# A nanobody against the EH domain of Arabidopsis EH domain-containing protein 1

The surface this nanobody covers is mostly helical, mixing aromatic and aliphatic side chains with polar ones and extending to the loop at the target's N-terminus. The target is the EH domain of EH domain-containing protein 1 from Arabidopsis thaliana. All structures and binding effects described here are computed, and none has been measured.

Target: NQMIYKEWFEFSDSDGDGRITGNDAIKFFTMSNLPRPELKQIWAIADSKRQGYLGFKEFIVAMQLVSLAQTGHEISHEV

Starting nanobody: QVQLQESGGGLVQAGGSLRLSCAASGTDFGLYPYGWYRQAPGKQREWVAGILSNGLSFYADFVKGRFTISRDNAKNTVFLQMNSLKPEDTAVYYCNRPGPFLRLSELPWGKGTQVTVSS

Predicted complex (target, then binder):
């Protein structure tokens, strides 16, 4: 949809098949530094069809969820 | 580059309601997620609610059930309907457009809109 999401999609799609698998998603989820329970929830919301992979539209949802979650997690994080 | 302007704050008694608005300037409003945040004096800014480009919305535990986030893509505006307000909701409220891997300090924050809830 947007150029930046397309760039992130292509980065995450390691074999270039147009599908972001769980293994592909680990690549960009790790960069978020979000706790694993949030990442599991984000995946479950994004992969609403339970297909085990994300297409481009589902990937946009995941990236937007990561974006929101990072702001909330940053605020709540106590070191 | 997006510019966001918050409005709709004011003084309200506990139990009352306010509707905040966040007007975005620029193109492509409908393609991005938006969030509402708040900061009380002497406290850190905290996330309140978020809404995705597809309309899915999410809320911090402390406001769930009392606030509703919404968006009007034709008017480039995000709203926060706040009901059953409590004195602890007193804060300056901000909206913003989060991006992946951007830290909170890297976001462009506006002046916000003051909400004051009296007992």
């Amino acid at each position: 949809n947007q150029m930046i999401y397309k760039e992130w999609f292509e980065f995450s799609d390691s074999d270039g098949d147009g599908r972001i698998t769980g293994n592909d998603a680990i690549k960009f989820f790790t960069m978020s530094n979000l706790p694993r329970p949030e990442l599991k929830q984000i995946w479950a919301i994004a992969d609403s069809k339970r297909q085990g992979y994300l297409g481009f539209k589902e990937f946009i949802v995941a990236m937007q969820l990561v974006s929101l979650a990072q702001t909330g997690h940053e605020i709540s994080h106590e070191v | 580059q997006v510019q966001l302007q918050e409005s709709g704050g004011g003084l309200v008694q506990a139990g009352g309601s306010l509707r905040l608005s966040c007007a975005a300037s620029g193109t492509d409003f409908g393609l991005y997620p938006y969030g509402w945040y708040r900061q009380a004096p002497g406290k850190q800014r905290e996330w309140v609610a978020g809404i995705l480009s597809n309309g899915l919305s999410f809320y911090a535990d402390f406001v769930k059930g009392r606030f509703t986030i919404s968006r009007d893509n034709a008017k480039n505006t995000v709203f926060l309907q706040m009901n059953s307000l409590k004195p602890e909701d007193t804060a300056v409220y901000y909206c913003n457009r989060p991006g992946p891997f951007l830290r909170l300090s890297e976001l462009p924050w506006g002046k916000g809109t003051q909400v004051t809830v009296s007992s």

Residues are numbered sequentially along each chain, not by an antibody scheme. Mutations are always in the nanobody, and each mutant is built on and compared with the best design so far.

## The loops around target Gln64

The first mutant changes Leu52 to Met in CDR2, where leucine rests against target Gln64 and Leu65. The modelled interaction gets weaker. Methionine keeps target Leu65 but trades Gln64 for Val61, and nanobody Leu104 loses its hold on target Glu74 and Ile75. The longer side chain may shift how the nanobody sits.

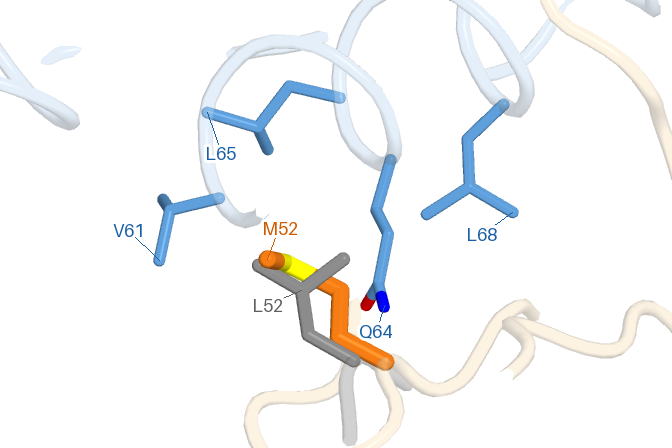
Leu52 to Met beside target Val61, Gln64, Leu65 and Leu68, with the old side chain gray, the new one orange and target residues blue. Throughout, dashed lines are the polar contacts of just the one model drawn; only those that persist from model to model count as bonds in the text.

The next combines Tyr32 to Leu, Ser53 to Pro and Phe101 to Ala. Tyr32 (CDR1) grazes target Tyr5 and Gln64, Ser53 (CDR2) hydrogen-bonds to Gln64, and Phe101 (CDR3) sits in a pocket formed by target Trp8, Met31, Ser32 and Met63. The modelled interaction becomes much weaker, and no reliable complex emerges. Proline lacks serine's hydrogen-bond donors and alanine cannot fill the pocket, but their effects cannot be separated.

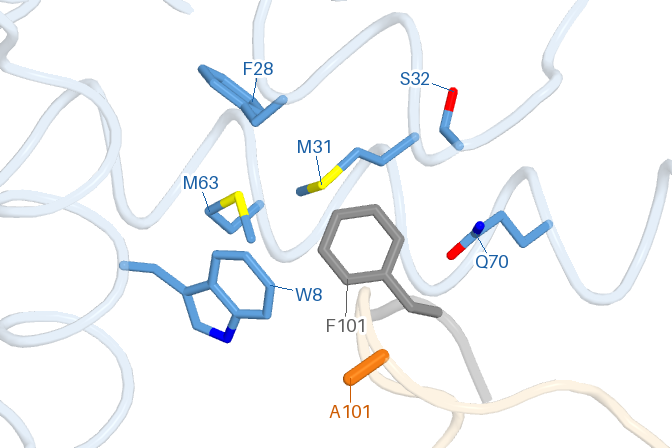
Phe101 to Ala, laid onto the earlier design's pose, among target Trp8, Phe28, Met31 and Met63.

Leu31 in CDR1 touches target Gln2 and makes a backbone hydrogen bond to Gln64. Changing Leu31 to Ile leaves the modelled interaction about as strong. The Gln2 contact goes while the hydrogen bond stays, suggesting that the backbone matters more here.

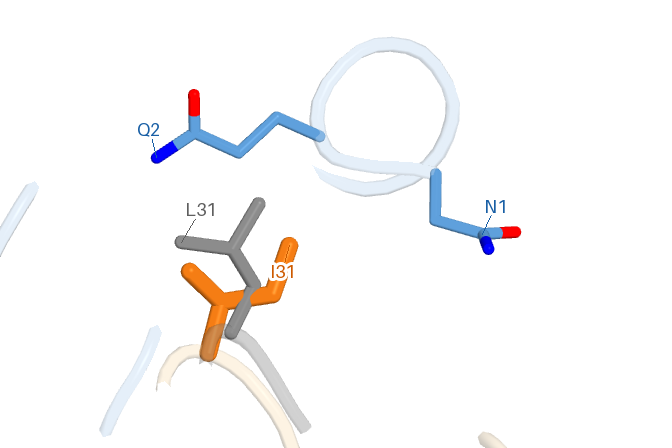
Leu31 to Ile near target Asn1 and Gln2.

## CDR3 and the target's helices

Gly99 only skims target Ser67 and Gln70. With Gly99 to Leu, the modelled interaction gets stronger, and this becomes the best design so far. Leucine itself just brushes Ser67, but neighbouring Pro100 now meets target Tyr5. Replacing a flexible glycine may steady the loop.

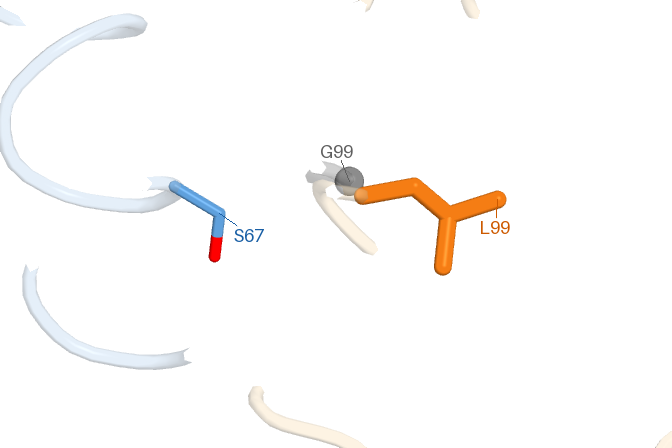
Gly99 to Leu beside target Ser67.

Phe101 now touches target Trp8, Phe28, Met31, Ser32, Met63 and Gln70, with a backbone hydrogen bond to Gln70. Mutating Phe101 to Trp weakens the modelled interaction. Tryptophan retains most of these partners and reaches target Val66, but nanobody Pro100 leaves target Tyr5. The larger ring probably displaces the loop.

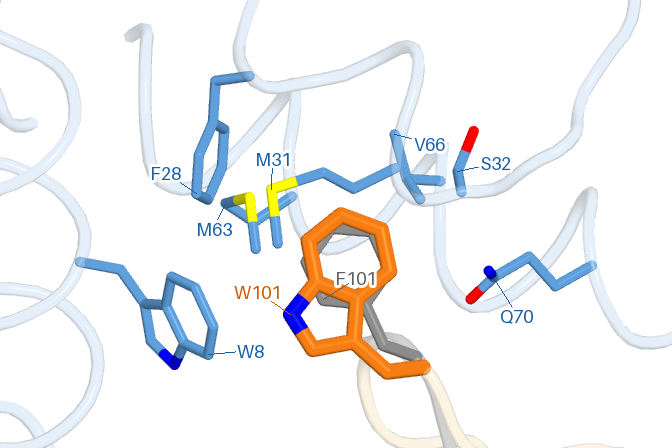
Phe101 to Trp among target Trp8, Phe28, Met31, Met63 and Val66.

Arg103 lies against target Glu74, and changing Arg103 to Lys makes no clear difference to the modelled interaction. Lysine keeps the positive charge with only a glancing contact, so close packing here seems dispensable.

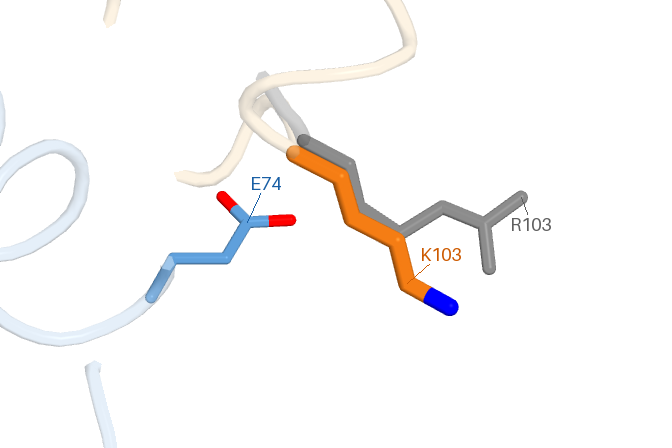
Arg103 to Lys beside target Glu74.

Phe101 to Arg replaces the ring in the target's Trp8 pocket with a charged side chain. The modelled interaction is far weaker, with no dependable placement of the nanobody. Burying a charge among mostly nonpolar residues is probably too costly.

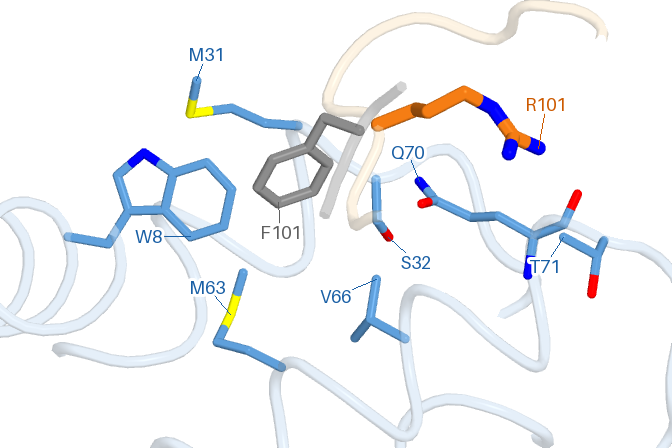
Phe101 to Arg near target Trp8, Met31, Met63 and Val66.

## CDR1 and the target's N-terminus

Three CDR1 mutations come together: Leu31 to Gly, Tyr32 to Met and Pro33 to Val. Leu31 touches target Gln2 and Pro33 touches Gln64, while Tyr32 lies against target Asn1 and Tyr5 and hydrogen-bonds to the Asn1 backbone. The modelled interaction holds roughly steady. Glycine keeps the backbone bond to Gln64, methionine still meets Asn1 and valine still meets Gln64, which may be enough despite lost contacts with Gln2 and Tyr5.

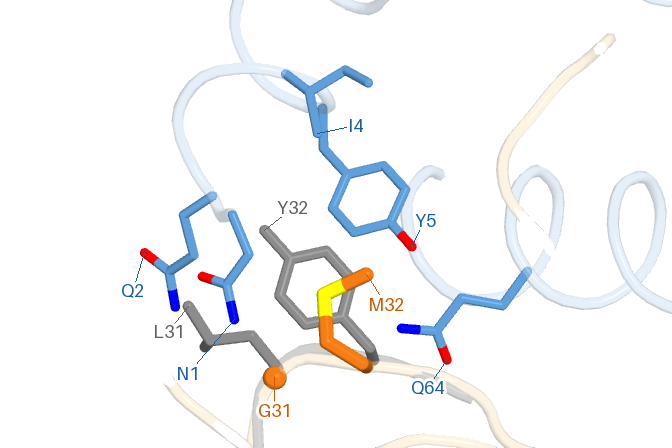
Tyr32 to Met and Leu31 to Gly near target Asn1, Gln2, Tyr5 and Gln64.

Tyr32 to Glu alone replaces the ring beside target Asn1 and Tyr5. Here the modelled interaction weakens sharply. Glutamate hydrogen-bonds to Asn1 but no longer nestles against either residue. Since methionine is tolerated in the previous mutant, the charge is a likelier cause than the missing ring.

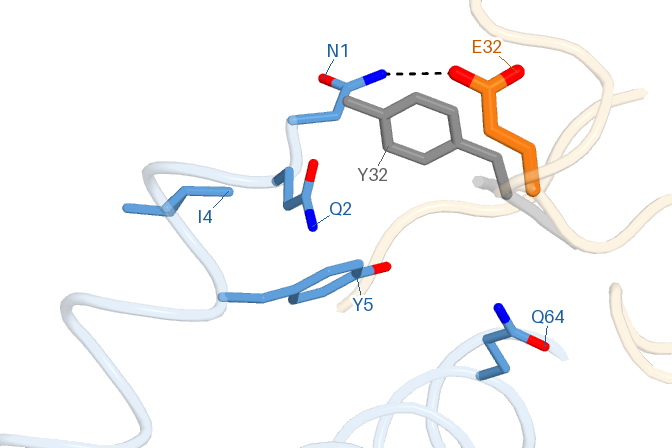
Tyr32 to Glu near target Asn1, Ile4 and Tyr5.

## The pocket at target Trp8

Leu31 to Ser, Phe101 to Val and Arg103 to Lys alter the residues touching target Gln2, the pocket and Glu74, respectively. A much weaker modelled interaction results. Serine keeps the backbone bond to target Gln64 and lysine grazes Glu74, but valine reaches only Trp8 and loses the Gln70 hydrogen bond. Valine is the main suspect, as the other positions tolerate change, though it is not tested alone.

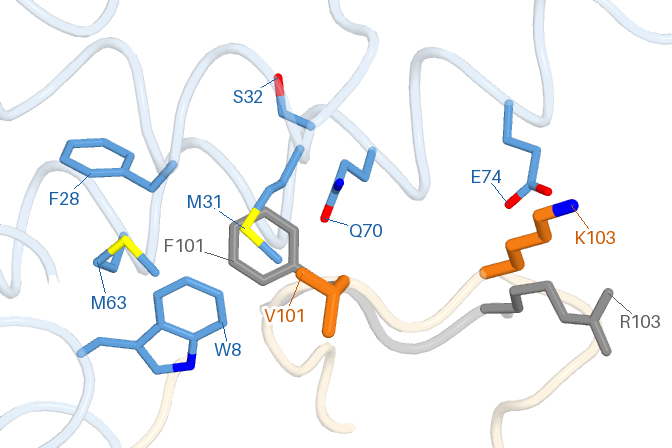
Phe101 to Val and Arg103 to Lys, with target Trp8, Phe28, Met63 and Glu74.

Phe101 to Ile puts an aliphatic side chain where the ring spans target Trp8, Phe28 and Met63. The modelled interaction gets far weaker. Isoleucine keeps target Trp8, Met31, Ser32 and the Gln70 hydrogen bond but misses Phe28 and Met63, and nanobody Pro100 loses target Tyr5. Branching next to the backbone may fit poorly here.

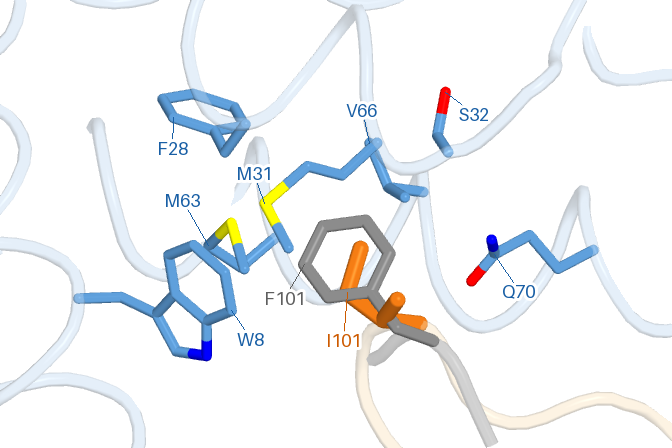
Phe101 to Ile among target Trp8, Phe28, Met31 and Met63.

Phe101 to Met exchanges the same pocket-filling ring for a sulfur-containing chain. The modelled interaction strengthens, making this the best design so far. Methionine has the same partners as isoleucine, so its own contacts do not explain the difference. Nanobody Pro100 does stay on target Tyr5, and a flexible, unbranched chain may fit without disturbing the loop.

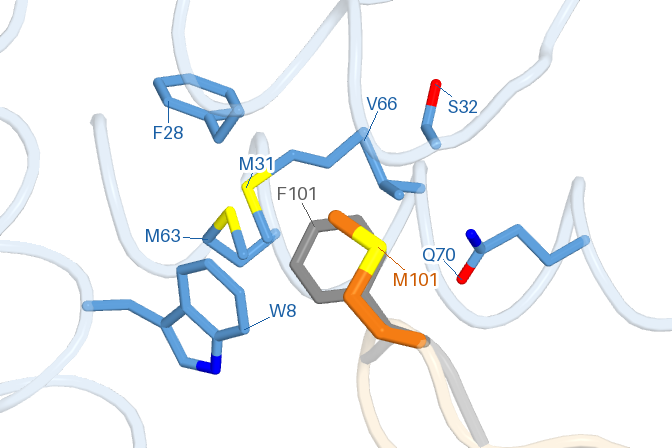
Phe101 to Met among target Trp8, Phe28, Met31 and Met63.

## Positions across the three loops

The next mutant carries Leu31 to Ile, Leu52 to Ser and Arg103 to Glu. Leu31 touches target Asn1 and Gln2, Leu52 covers target Gln64, Leu65 and Leu68, and Arg103 skims target Glu74. The modelled interaction falls off steeply, leaving no trustworthy arrangement of the complex. Isoleucine is tolerated earlier, so the likelier causes are lost hydrophobic cover at position 52, repulsion from Glu74, or both.

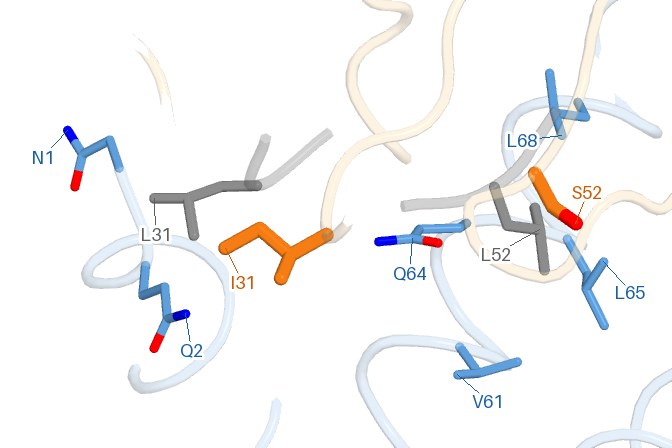
Leu52 to Ser and Leu31 to Ile, with target Asn1, Gln2, Gln64, Leu65 and Leu68.

Leu104 in CDR3 leans on target Thr71 and Ile75. After Leu104 to Glu, the modelled interaction is essentially unchanged. Glutamate only brushes target Gln70 and Thr71, while nanobody Pro100 gains target Trp8 and Leu52 loses target Leu68. The position is probably exposed enough to accept a charge.

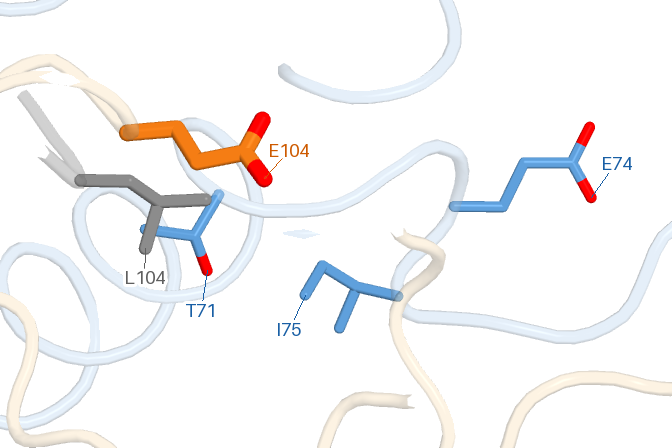
Leu104 to Glu near target Thr71, Glu74 and Ile75.

Ser53 to Gln, Pro100 to Ser and Met101 to Leu are made together. Ser53 bonds to target Gln64, Pro100 touches target Tyr5, Met63 and Ser67, and Met101 occupies the pocket. This makes the modelled interaction much weaker. Glutamine keeps the Gln64 bonds, but serine makes little contact, and leucine shifts from target Trp8 and Met31 toward Met63 and Val66. Framework Tyr37 also loses its hydrogen bond to target Thr71. CDR3 may have resettled, though no single mutation can be blamed.

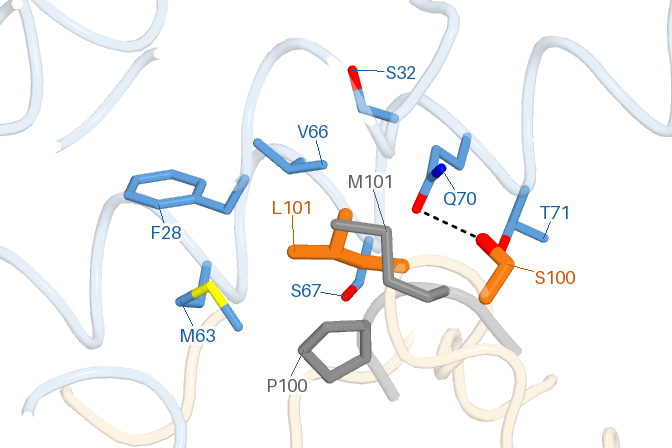
Met101 to Leu and Pro100 to Ser near target Phe28, Met63, Val66 and Ser67.

Tyr34 in CDR1 has only a faint contact with target Leu68. Changing Tyr34 to Arg greatly weakens the modelled interaction. Arginine is similarly remote, and framework Trp47 loses target Gly72. These contacts hardly explain so large an effect; tyrosine may support the nanobody's own loops.

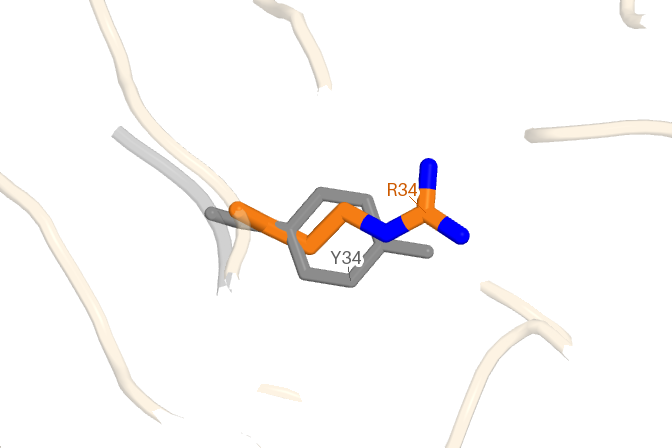
Tyr34 to Arg, with no target residue close enough to be drawn.

Another mutant joins Leu31 to Val, Leu102 to Ala and Leu104 to Glu. Leu31 touches target Asn1 and Gln2, Leu102 in CDR3 has no lasting partner, and Leu104 meets target Thr71 and Ile75. The modelled interaction gets stronger, and all three mutations are kept. Valine preserves leucine's contacts, alanine grazes target Glu74, glutamate makes no steady contact, and nanobody Leu99 reaches target Ile4. Leu104 to Glu is neutral alone, so the gain presumably involves the other mutations or the combination.

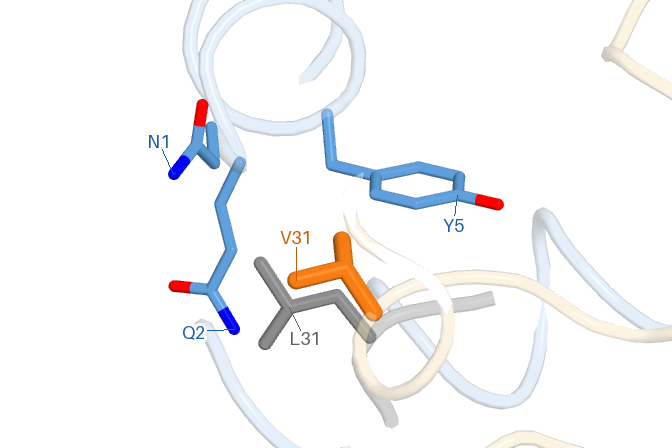
Leu31 to Val near target Asn1, Gln2 and Tyr5.

## The whole interface

That last mutant is the best overall, with a confidently modelled interface and a far stronger predicted interaction than the start. It carries Leu31 to Val, Gly99 to Leu, Phe101 to Met, Leu102 to Ala and Leu104 to Glu.

Final nanobody: QVQLQESGGGLVQAGGSLRLSCAASGTDFGVYPYGWYRQAPGKQREWVAGILSNGLSFYADFVKGRFTISRDNAKNTVFLQMNSLKPEDTAVYYCNRPLPMARESELPWGKGTQVTVSS

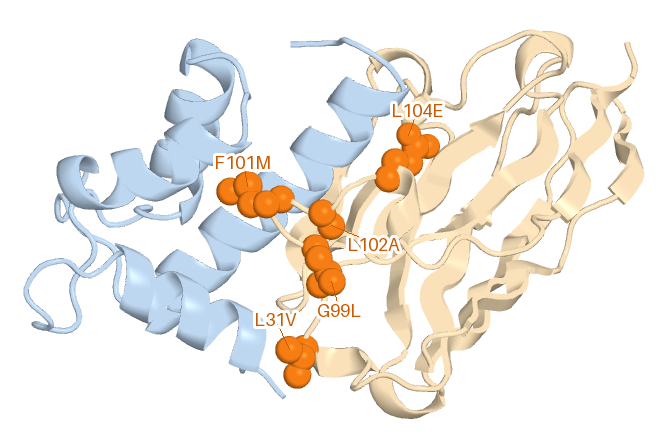
The final complex, with the target pale blue, the nanobody pale orange and side chains that differ from the start as orange spheres.

The predictions favor a hydrophobic residue at nanobody position 101, in the pocket of target Trp8, Phe28, Met31 and Ser32, with its backbone bonded to Gln70. Methionine does best, followed by phenylalanine. They also favor leucine over glycine at 99, beside a Pro100 that rests on target Tyr5, Met63 and Ser67.

Around target Gln64 and Leu65, the favored design keeps nanobody Leu52 and the hydrogen bonds from Ser53 and the backbone of residue 31. Framework Tyr37 bonds to target Thr71 and CDR2 Phe58 covers target Ile45 and Leu65, although neither is tested by mutation. Nanobody position 31 accepts varied side chains, 103 takes arginine or lysine, and 104 takes leucine or glutamate.

The predictions argue against tryptophan, β-branched or charged residues at 101, methionine at 52, glutamate at 32, and arginine in place of Tyr34.